# Fitting a nanobody to a LytR/AlgR response regulator

The site on this target, a LytR/AlgR family response regulator transcription factor from Runella, posed a problem of mixed chemistry. Its strands and loops placed leucines and a tyrosine among glutamines, aspartates and arginines. A binder had to cover nonpolar surface without stranding the polar groups beside it.

The target sequence was: MKVLPPPAWPLRADPSVPIHKIVYFEGASNYTILRFADGTKTVCSKTLKRFEECLPAEEFVRINKTYLIRRDYIQTHLSKSEILLQNGLRLKVARRRKV

The starting binder was a 118-residue nanobody: QVQLVESGGGLVQAGGSLRLSCVVSGSTLDNYLLGWYRQAPGKQRELVAAITSEGTPSYVDSVKGRFTISKDNAKKTVYLQMNSLKPEDTADYFCNLRNVGKINSDVWGQGTQVTVSS

Computed backbone of the complex, before any changes:
């Protein structure tokens, strides 16, 4: 018996955009920008909250109103309120978030 | 094959200074997040400072104002200037290159020991 198909995106995201290649999500009002390790991006007309609800919390963490980050892409915490991503981007962690 | 060789460690009195160097062979410094990490005995390896290929540095709070990361693209060398050293800075210091186009793509050096006596 064989390979089962991968689980469908609950938001019906483009099948050519696999979750395992996304390093973070950036919310912009009613759009979300999906960012990949190679620096490319795609834009989806779903909110950041919709992605947060559908993605495993053990793999992705919401750090503030704007960013949902793949946990493995976090390089380190620079302080209690700031993280460094593996591409050098510095992001603030909202006071009420646990990362 | 990309290789990293650290140097510049040693024994120094508290309040003193050291400059660490990391020479990279087998690649340019482009497209990497460049970093210095340290590991004290019995502790986890921790980032100290990082610098982007564009030259933007980042520091953990415990070293801000005392340590400066820099690089020389032509010499393929990453530096860590450590001033106002404290006994708590005693550790093995490691250079790291992380390819920004890949997830978890670390290349490590062998480390250089820094010992700060009180």
């Amino acid at each position: 018996m064989k390979v089962l198909p991968p689980p469908a995106w609950p938001l019906r995201a483009d099948p050519s955009v696999p979750i395992h290649k996304i390093v973070y999500f950036e919310g912009a009002s009613n759009y979300t920008i999906l960012r990949f390790a190679d620096g490319t991006k795609t834009v989806c007309s779903k909110t950041l909250k919709r992605f947060e609800e559908c993605l495993p919390a053990e793999e992705f963490v919401r750090i503030n109103k704007t960013y949902l980050i793949r946990r493995d892409y976090i390089q380190t915490h620079l302080s209690k309120s700031e993280i460094l991503l593996q591409n050098g981007l510095r992001l603030k962690v909202a006071r009420r978030r646990k990362v | 094959q990309v290789q990293l060789v650290e140097s510049g460690g040693g024994l120094v009195q508290a309040g003193g200074s050291l400059r660490l160097s990391c020479v990279v062979s087998g690649s340019t410094l482009d497209n990497y997040l460049l970093g210095w990490y340290r590991q004290a005995p019995g502790k986890q390896r921790e980032l100290v400072a990082a610098i982007t290929s564009e030259g933007t540095p980042s520091y953990v709070d415990s070293v801000k104002g005392r340590f400066t990361i820099s690089k020389d693209n032509a010499k393929k060398t990453v530096y860590l200037q450590m001033n106002s050293l404290k006994p708590e800075d005693t550790a093995d210091y490691f250079c790291n290159l992380r390819n920004v186009g890949k997830i978890n793509s670390d290349v490590w050096g062998q480390g250089t020991q820094v010992t700060v006596s009180s």

Residues are numbered sequentially along each chain, without an antibody numbering scheme. None of these binders was made or assayed, so every structure and outcome here is a prediction.

In the starting model, the binder's framework lay against target Gln75, Thr76 and Leu78, while CDR2 met target Leu78 and Arg90. CDR1 and CDR3 converged around target Gln86. A script chose the mutations, and each candidate was built on the running best and compared with it.

## CDR1 and CDR2 over the target's strands

The first candidate changed leucine 33 to histidine, and predicted affinity rose. Leu33 had rested against target Gln75, Gln86 and Gly88, whereas His33 lay against target Asn87, whose amide may suit a polar ring. Binder Val100 lost Asn87, but binder Asp61 and Ile103 gained target Ser79 and Tyr73, respectively. His33 entered the running best.

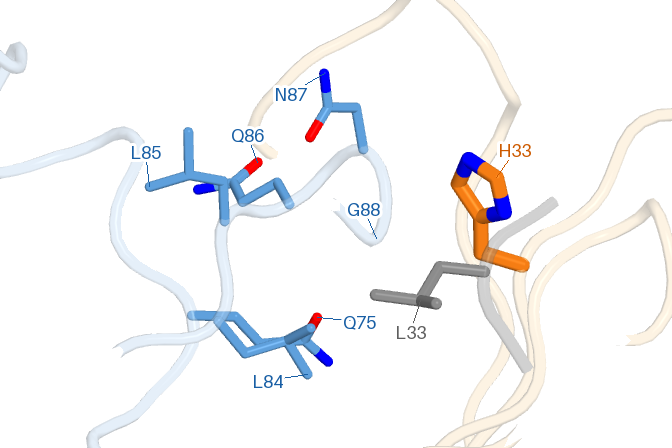
Leucine 33 to histidine near target Gln75, Gln86, Asn87 and Gly88, with the old side chain gray, the new one orange and target residues blue. Here and below, any dashes link polar atoms that lie close in one sampled model; the text follows the consensus of the predictions, so the two can differ.

Mutating serine 58 to glutamine was predicted to impair binding severely. Ser58 had fitted against target Leu78 and Leu84 and hydrogen-bonded to target Arg90. The mutant could not be placed reliably, perhaps because a longer amide could not reproduce that compact arrangement.

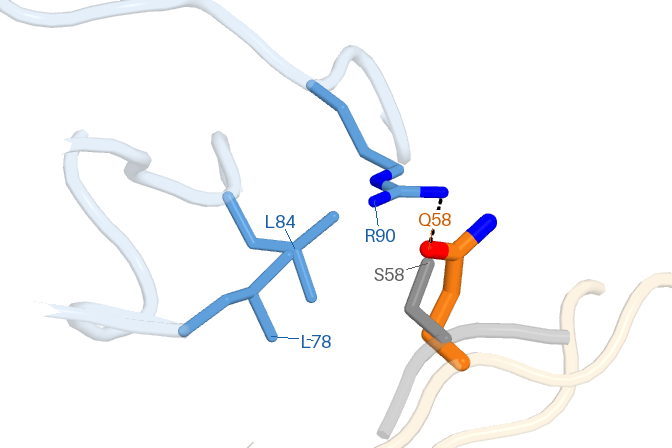
Serine 58 to glutamine, with target Leu78, Leu84 and Arg90.

## CDR3 and its partners in CDR2

Glycine 101 to phenylalanine, together with isoleucine 103 to asparagine, was strongly disfavored by the calculation. Gly101 had grazed target Ala37 and Asp38, and Ile103 had leaned on target Tyr73 and Gln86. No dependable complex emerged. Losing nonpolar contact with the tyrosine was a plausible cause, but the two mutations were not separated.

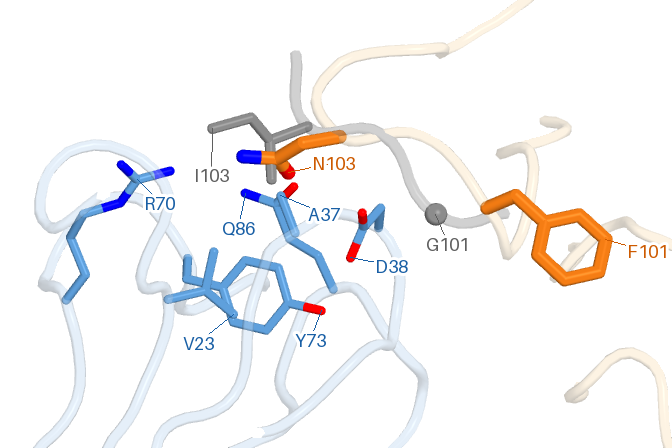
Glycine 101 to phenylalanine and isoleucine 103 to asparagine, with target Ala37, Asp38, Tyr73 and Gln86.

The next candidate paired proline 57 to leucine with glycine 101 to methionine and underperformed badly in silico. Pro57 had made a backbone hydrogen bond to target Arg90, while Gly101 had only skimmed target Ala37 and Asp38. Replacing proline and glycine can alter loop shape, but the binding mode was too uncertain to show whether that happened.

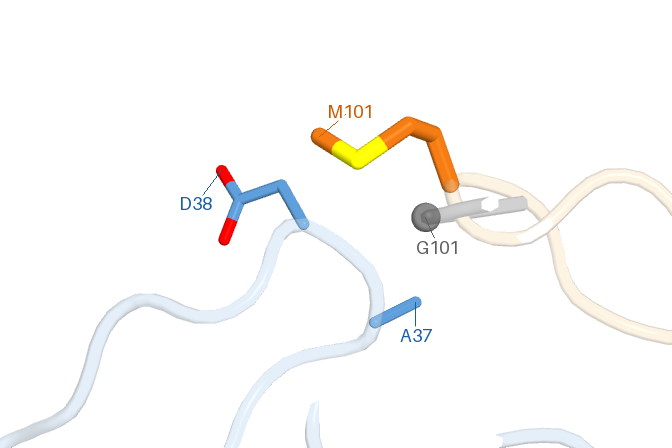
Glycine 101 to methionine, with target Ala37 and Asp38.

With asparagine 104 to glutamine, predicted affinity fell. Asn104 had made little contact with target Gln86 in the running best, and the longer Gln104 reached target Asp72 with a hydrogen bond. However, binder Ile103 came away from target Tyr73, suggesting that the new bond did not repay the lost packing.

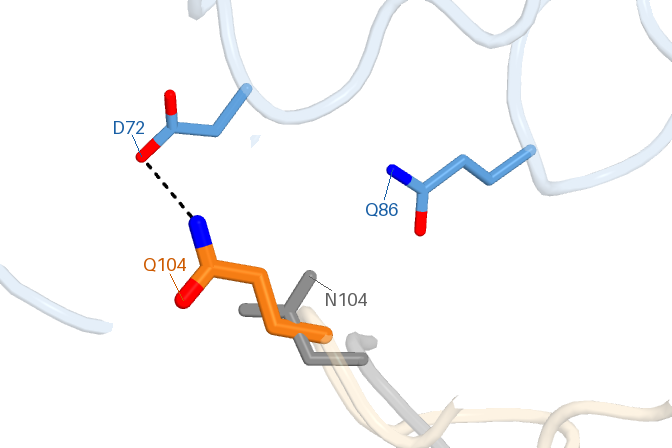
Asparagine 104 to glutamine, with target Asp72 and Gln86.

Combining alanine 50 to serine with isoleucine 103 to aspartate was predicted to be highly damaging. Ala50 had brushed target Leu84, Ile103 had lain on target Tyr73 and Gln86, and the mutant had no trustworthy placement. Both mutations put polar groups near nonpolar surface, where shedding water is costly, so either could have contributed.

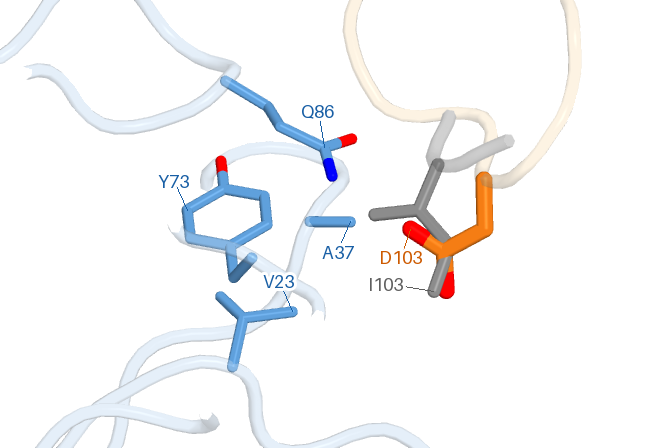
Isoleucine 103 to aspartate, with the variant laid onto the earlier design's pose beside target Val23, Ala37, Tyr73 and Gln86.

## The surface around target Leu84 and Arg90

Predicted affinity dropped steeply for alanine 50 to isoleucine plus tyrosine 59 to phenylalanine. The original residues had only light contact with target Leu84 and Leu78, respectively, and the new complex was poorly defined. Those faint contacts did not explain the loss, though isoleucine's branching or the missing tyrosine hydroxyl might have disturbed CDR2.

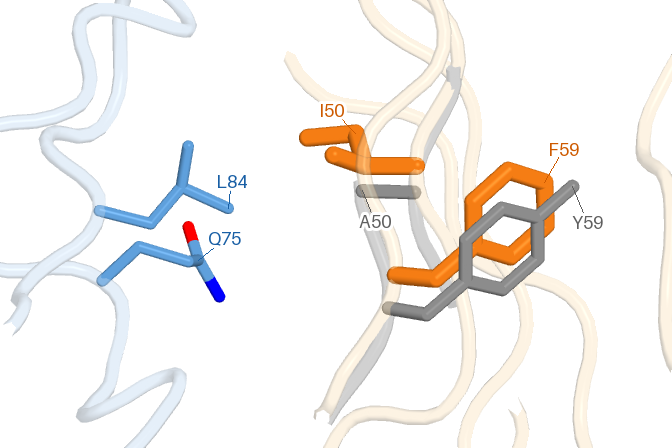
Alanine 50 to isoleucine and tyrosine 59 to phenylalanine, with target Gln75 and Leu84.

Changing histidine 33 back to leucine, along with threonine 56 to lysine, was disfavored by the calculation. Leu33 left target Asn87 for Gln75, Gln86 and Gly88, and the binder's gains at target Ser79 and Tyr73 vanished. Lys56 brought a positive charge near target Arg90, which Thr56 had scarcely contacted. Undoing the earlier improvement could have accounted for the result without any penalty from lysine.

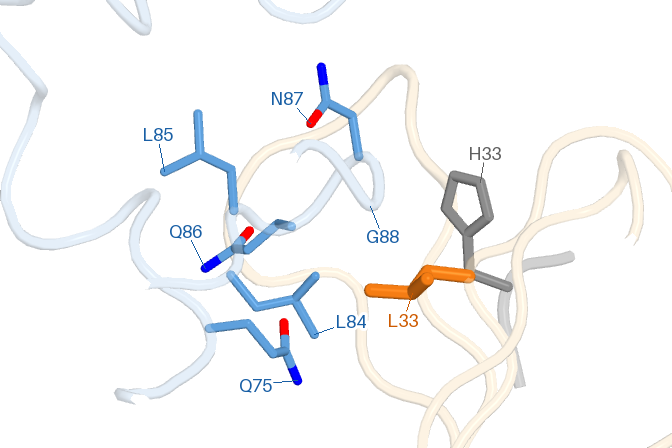
Histidine 33 to leucine, with target Gln75, Leu84, Gln86, Asn87 and Gly88.

Alanine 50 to glutamate, on its own, was predicted to impair binding greatly. The small methyl group had sat just within reach of target Leu84, and the glutamate variant found no convincing position on the target. A carboxylate was probably costly to bury beside that leucine.

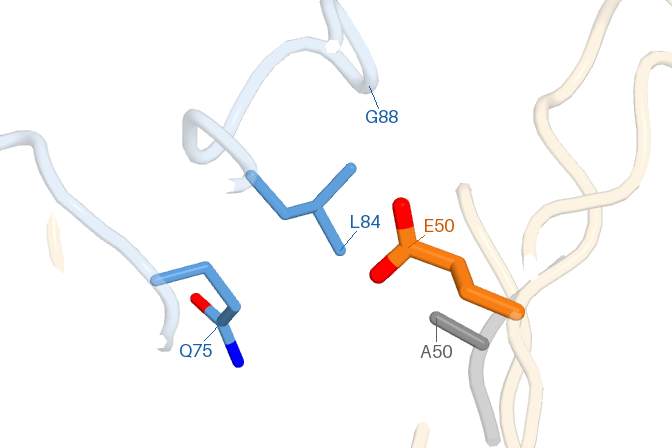
Alanine 50 to glutamate, with target Gln75, Leu84 and Gly88.

A candidate carrying proline 57 to glutamine and glycine 101 to serine underperformed in silico. Gln57 kept the backbone hydrogen bond to target Arg90, and Ser101 pressed against target Asp38, which glycine had only grazed. The contacts offered no explanation, although altered loop flexibility was possible.

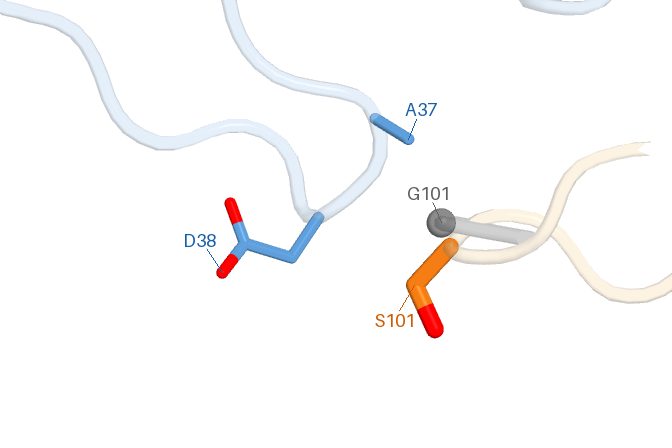
Glycine 101 to serine, with target Ala37 and Asp38.

Alanine 50 to phenylalanine was predicted to improve binding. Where alanine had hardly reached target Leu84, the ring spread across target Gln75, Leu84 and Gly88. A flat aromatic face probably suited this patch, where glycine's lack of a side chain allowed close approach. Phe50 joined His33 in the running best.

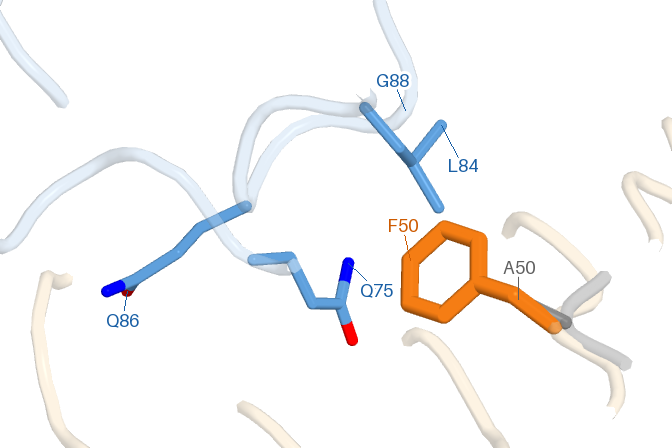
Alanine 50 to phenylalanine, with target Gln75, Leu84, Gln86 and Gly88.

Serine 58 to glycine sent predicted affinity sharply down. It removed the side chain that had met target Leu78, Leu84 and Arg90, and no reliable complex remained. Since glutamine had also fared badly, this position seemed to need both serine's small size and its hydrogen-bonding hydroxyl.

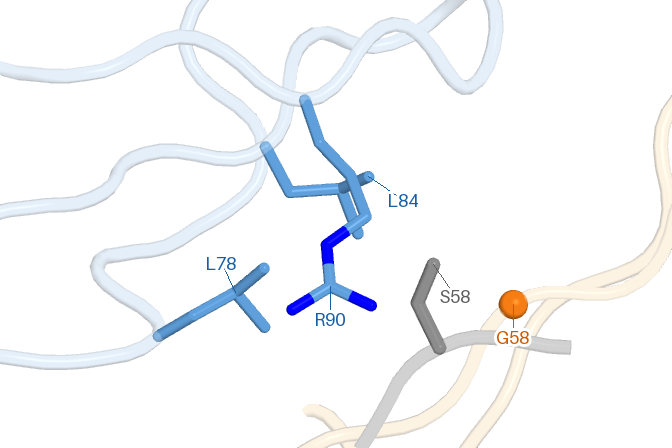
Serine 58 to glycine, with target Leu78, Leu84 and Arg90.

The calculation strongly disfavored phenylalanine 50 to leucine combined with asparagine 104 to glutamine. Phe50 had covered target Gln75, Leu84 and Gly88, and Asn104 by then hydrogen-bonded to target Gln86 through both backbone and side chain. The mutant's placement was unresolved. Leucine may have covered the patch poorly, but Gln104 had already been unfavorable alone.

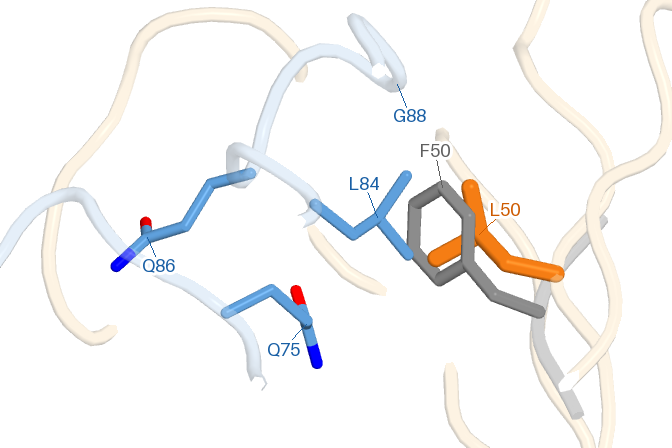
Phenylalanine 50 to leucine, with target Gln75, Leu84, Gln86 and Gly88.

## CDR3 beside target Asp38 and Tyr73

Isoleucine 103 to asparagine, this time alone, was predicted to be very damaging. Isoleucine had rested on target Tyr73, but asparagine only skimmed Tyr73 and Gln86, and binder Arg98 lost its packing against Gln86. This supported the inference that the tyrosine needed a nonpolar partner.

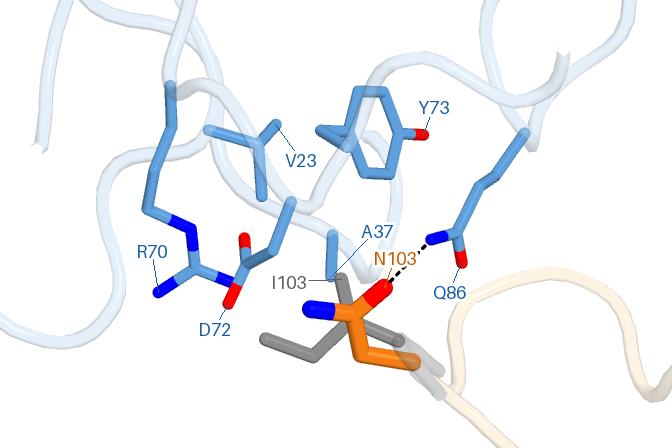
Isoleucine 103 to asparagine, with target Arg70, Asp72, Tyr73 and Gln86.

Glycine 101 to lysine with isoleucine 103 to methionine outperformed the running best in silico. Lys101 lay against target Asp38, replacing glycine's backbone hydrogen bond to it. Met103 kept target Tyr73 and extended to target Arg70 and Asp72. Charge complementarity and methionine's flexible nonpolar reach were both plausible benefits, though neither was isolated. Both mutations were carried forward.

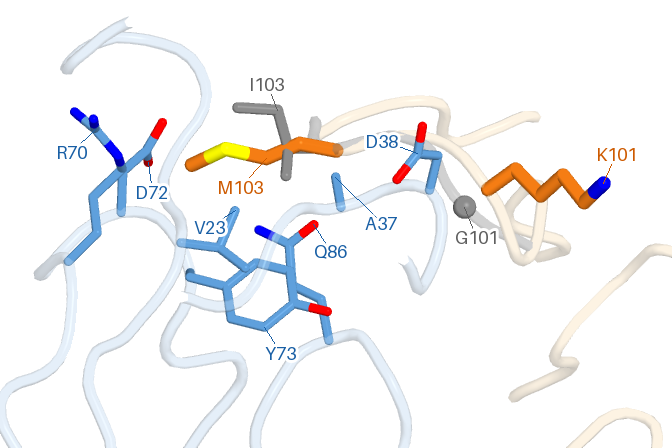
Glycine 101 to lysine and isoleucine 103 to methionine, with target Asp38, Arg70, Asp72 and Tyr73.

When methionine 103 was changed to proline, predicted affinity declined. Proline met target Ala37 instead of Arg70, Asp72 and Tyr73. Binder His33 and Arg98 gained hydrogen bonds to the target backbone, but binder Leu47 and Phe50 lost target Gln75, and binder Asn104 lost its bond to target Asp72. The short, rigid ring apparently could not stand in for an extended nonpolar chain.

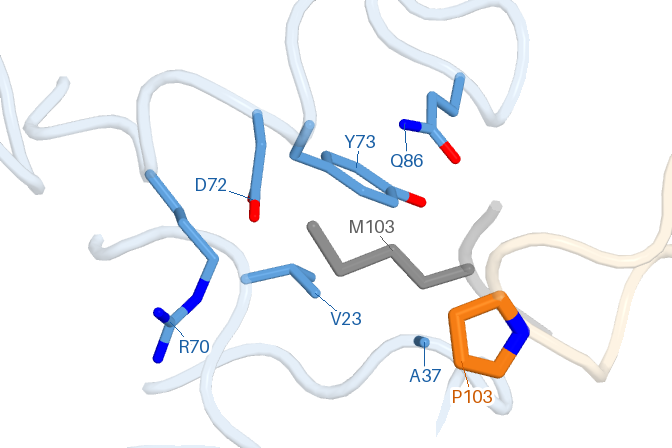
Methionine 103 to proline, with target Ala37, Arg70, Asp72 and Tyr73.

## The target's Gln86 to Arg90 stretch

Threonine 52 to isoleucine was predicted to impair binding heavily. Both residues had only marginal contact with target Asn87 and Gly88, although the mutant lost the hydrogen bond from binder Asn104 to target Asp72. The local contacts did not explain so large an effect.

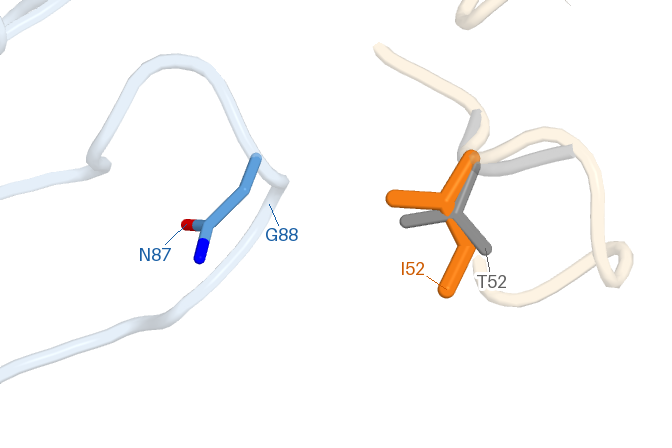
Threonine 52 to isoleucine, with target Asn87 and Gly88.

Threonine 56 to arginine together with valine 100 to isoleucine was predicted to be tolerated, with essentially no change. Arg56 put a like charge near target Arg90, which threonine had only brushed, and Ile100 stayed as peripheral to target Ala37 as valine. A positive charge at position 56 therefore seemed not to be prohibitive. The running best was kept.

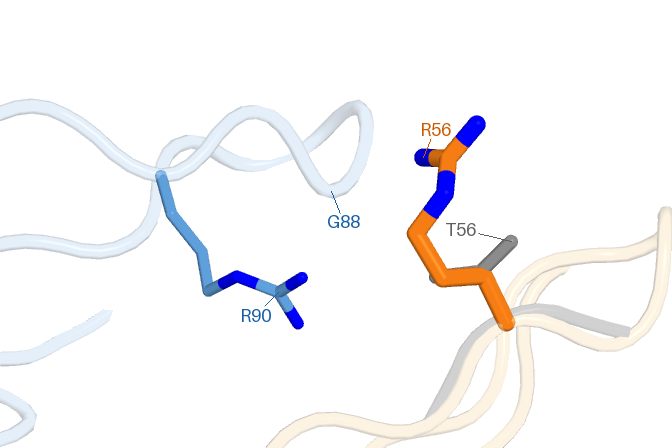
Threonine 56 to arginine, with target Gly88 and Arg90.

Arginine 98 to serine caused a large fall in predicted affinity. Arg98 had hydrogen-bonded to target Gln75 and lain along target Gln86. Ser98 instead bonded to target Arg90, in a shifted complex where binder Asp61 lost target Ser79 and binder Asn104 lost target Asp72. Arginine's length and hydrogen-bond donors probably helped hold the binder in register.

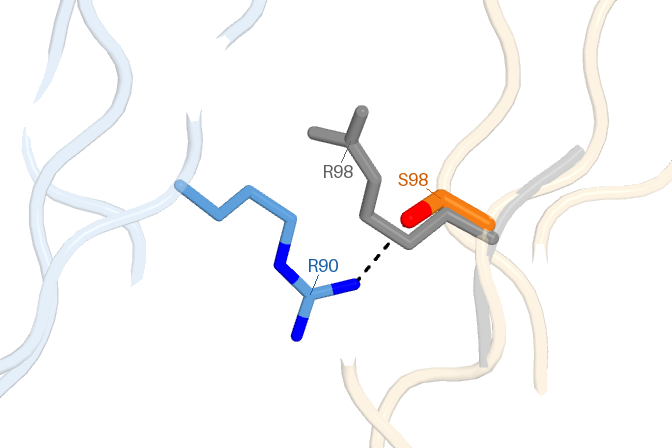
Arginine 98 to serine beside target Arg90, with the old binder laid onto the new pose.

## What this target wants from a binder

The best design overall carried His33, Phe50, Lys101 and Met103. It far outperformed the starting nanobody in silico, although its interface was modelled with only moderate confidence.

Its sequence was: QVQLVESGGGLVQAGGSLRLSCVVSGSTLDNYHLGWYRQAPGKQRELVAFITSEGTPSYVDSVKGRFTISKDNAKKTVYLQMNSLKPEDTADYFCNLRNVKKMNSDVWGQGTQVTVSS

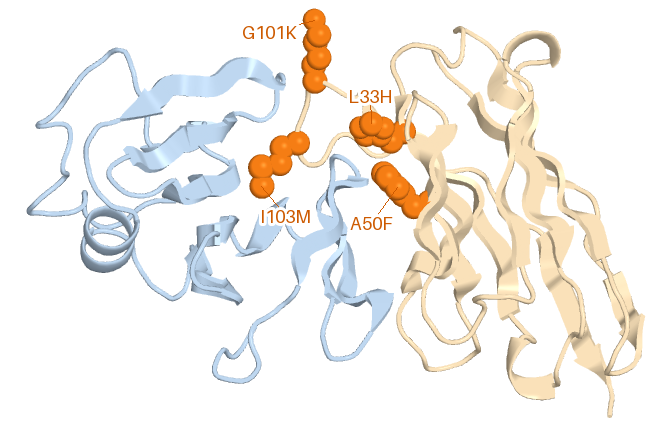
The final complex, with the target pale blue, the binder pale orange and the side chains that differ from the start as orange spheres.

The predictions favored a flat aromatic ring at binder position 50, covering target Gln75, Leu84 and Gly88, and a substantial nonpolar chain at 103, against target Tyr73. Methionine served there alongside Lys101, which faced target Asp38. Histidine was preferred over leucine at 33, beside target Asn87.

Around this packing, the calculation favored polar side chains of the right length: Ser58 for target Arg90, Arg98 for target Gln75 and Gln86, and Asn104 for target Asp72 and Gln86. Framework residues Tyr37, Leu47 and Asp61 engaged the target from Gln75 to Ser79 but were never varied, and the backbone of binder Pro57 bonded to target Arg90.

The predictions argued against glutamate at 50, short polar residues or proline at 103, resizing Ser58, shortening Arg98, lengthening Asn104 and replacing Thr52 with isoleucine. They also gave little reason to trade packing for a new hydrogen bond, since candidates that gained one while losing target Tyr73 were disfavored.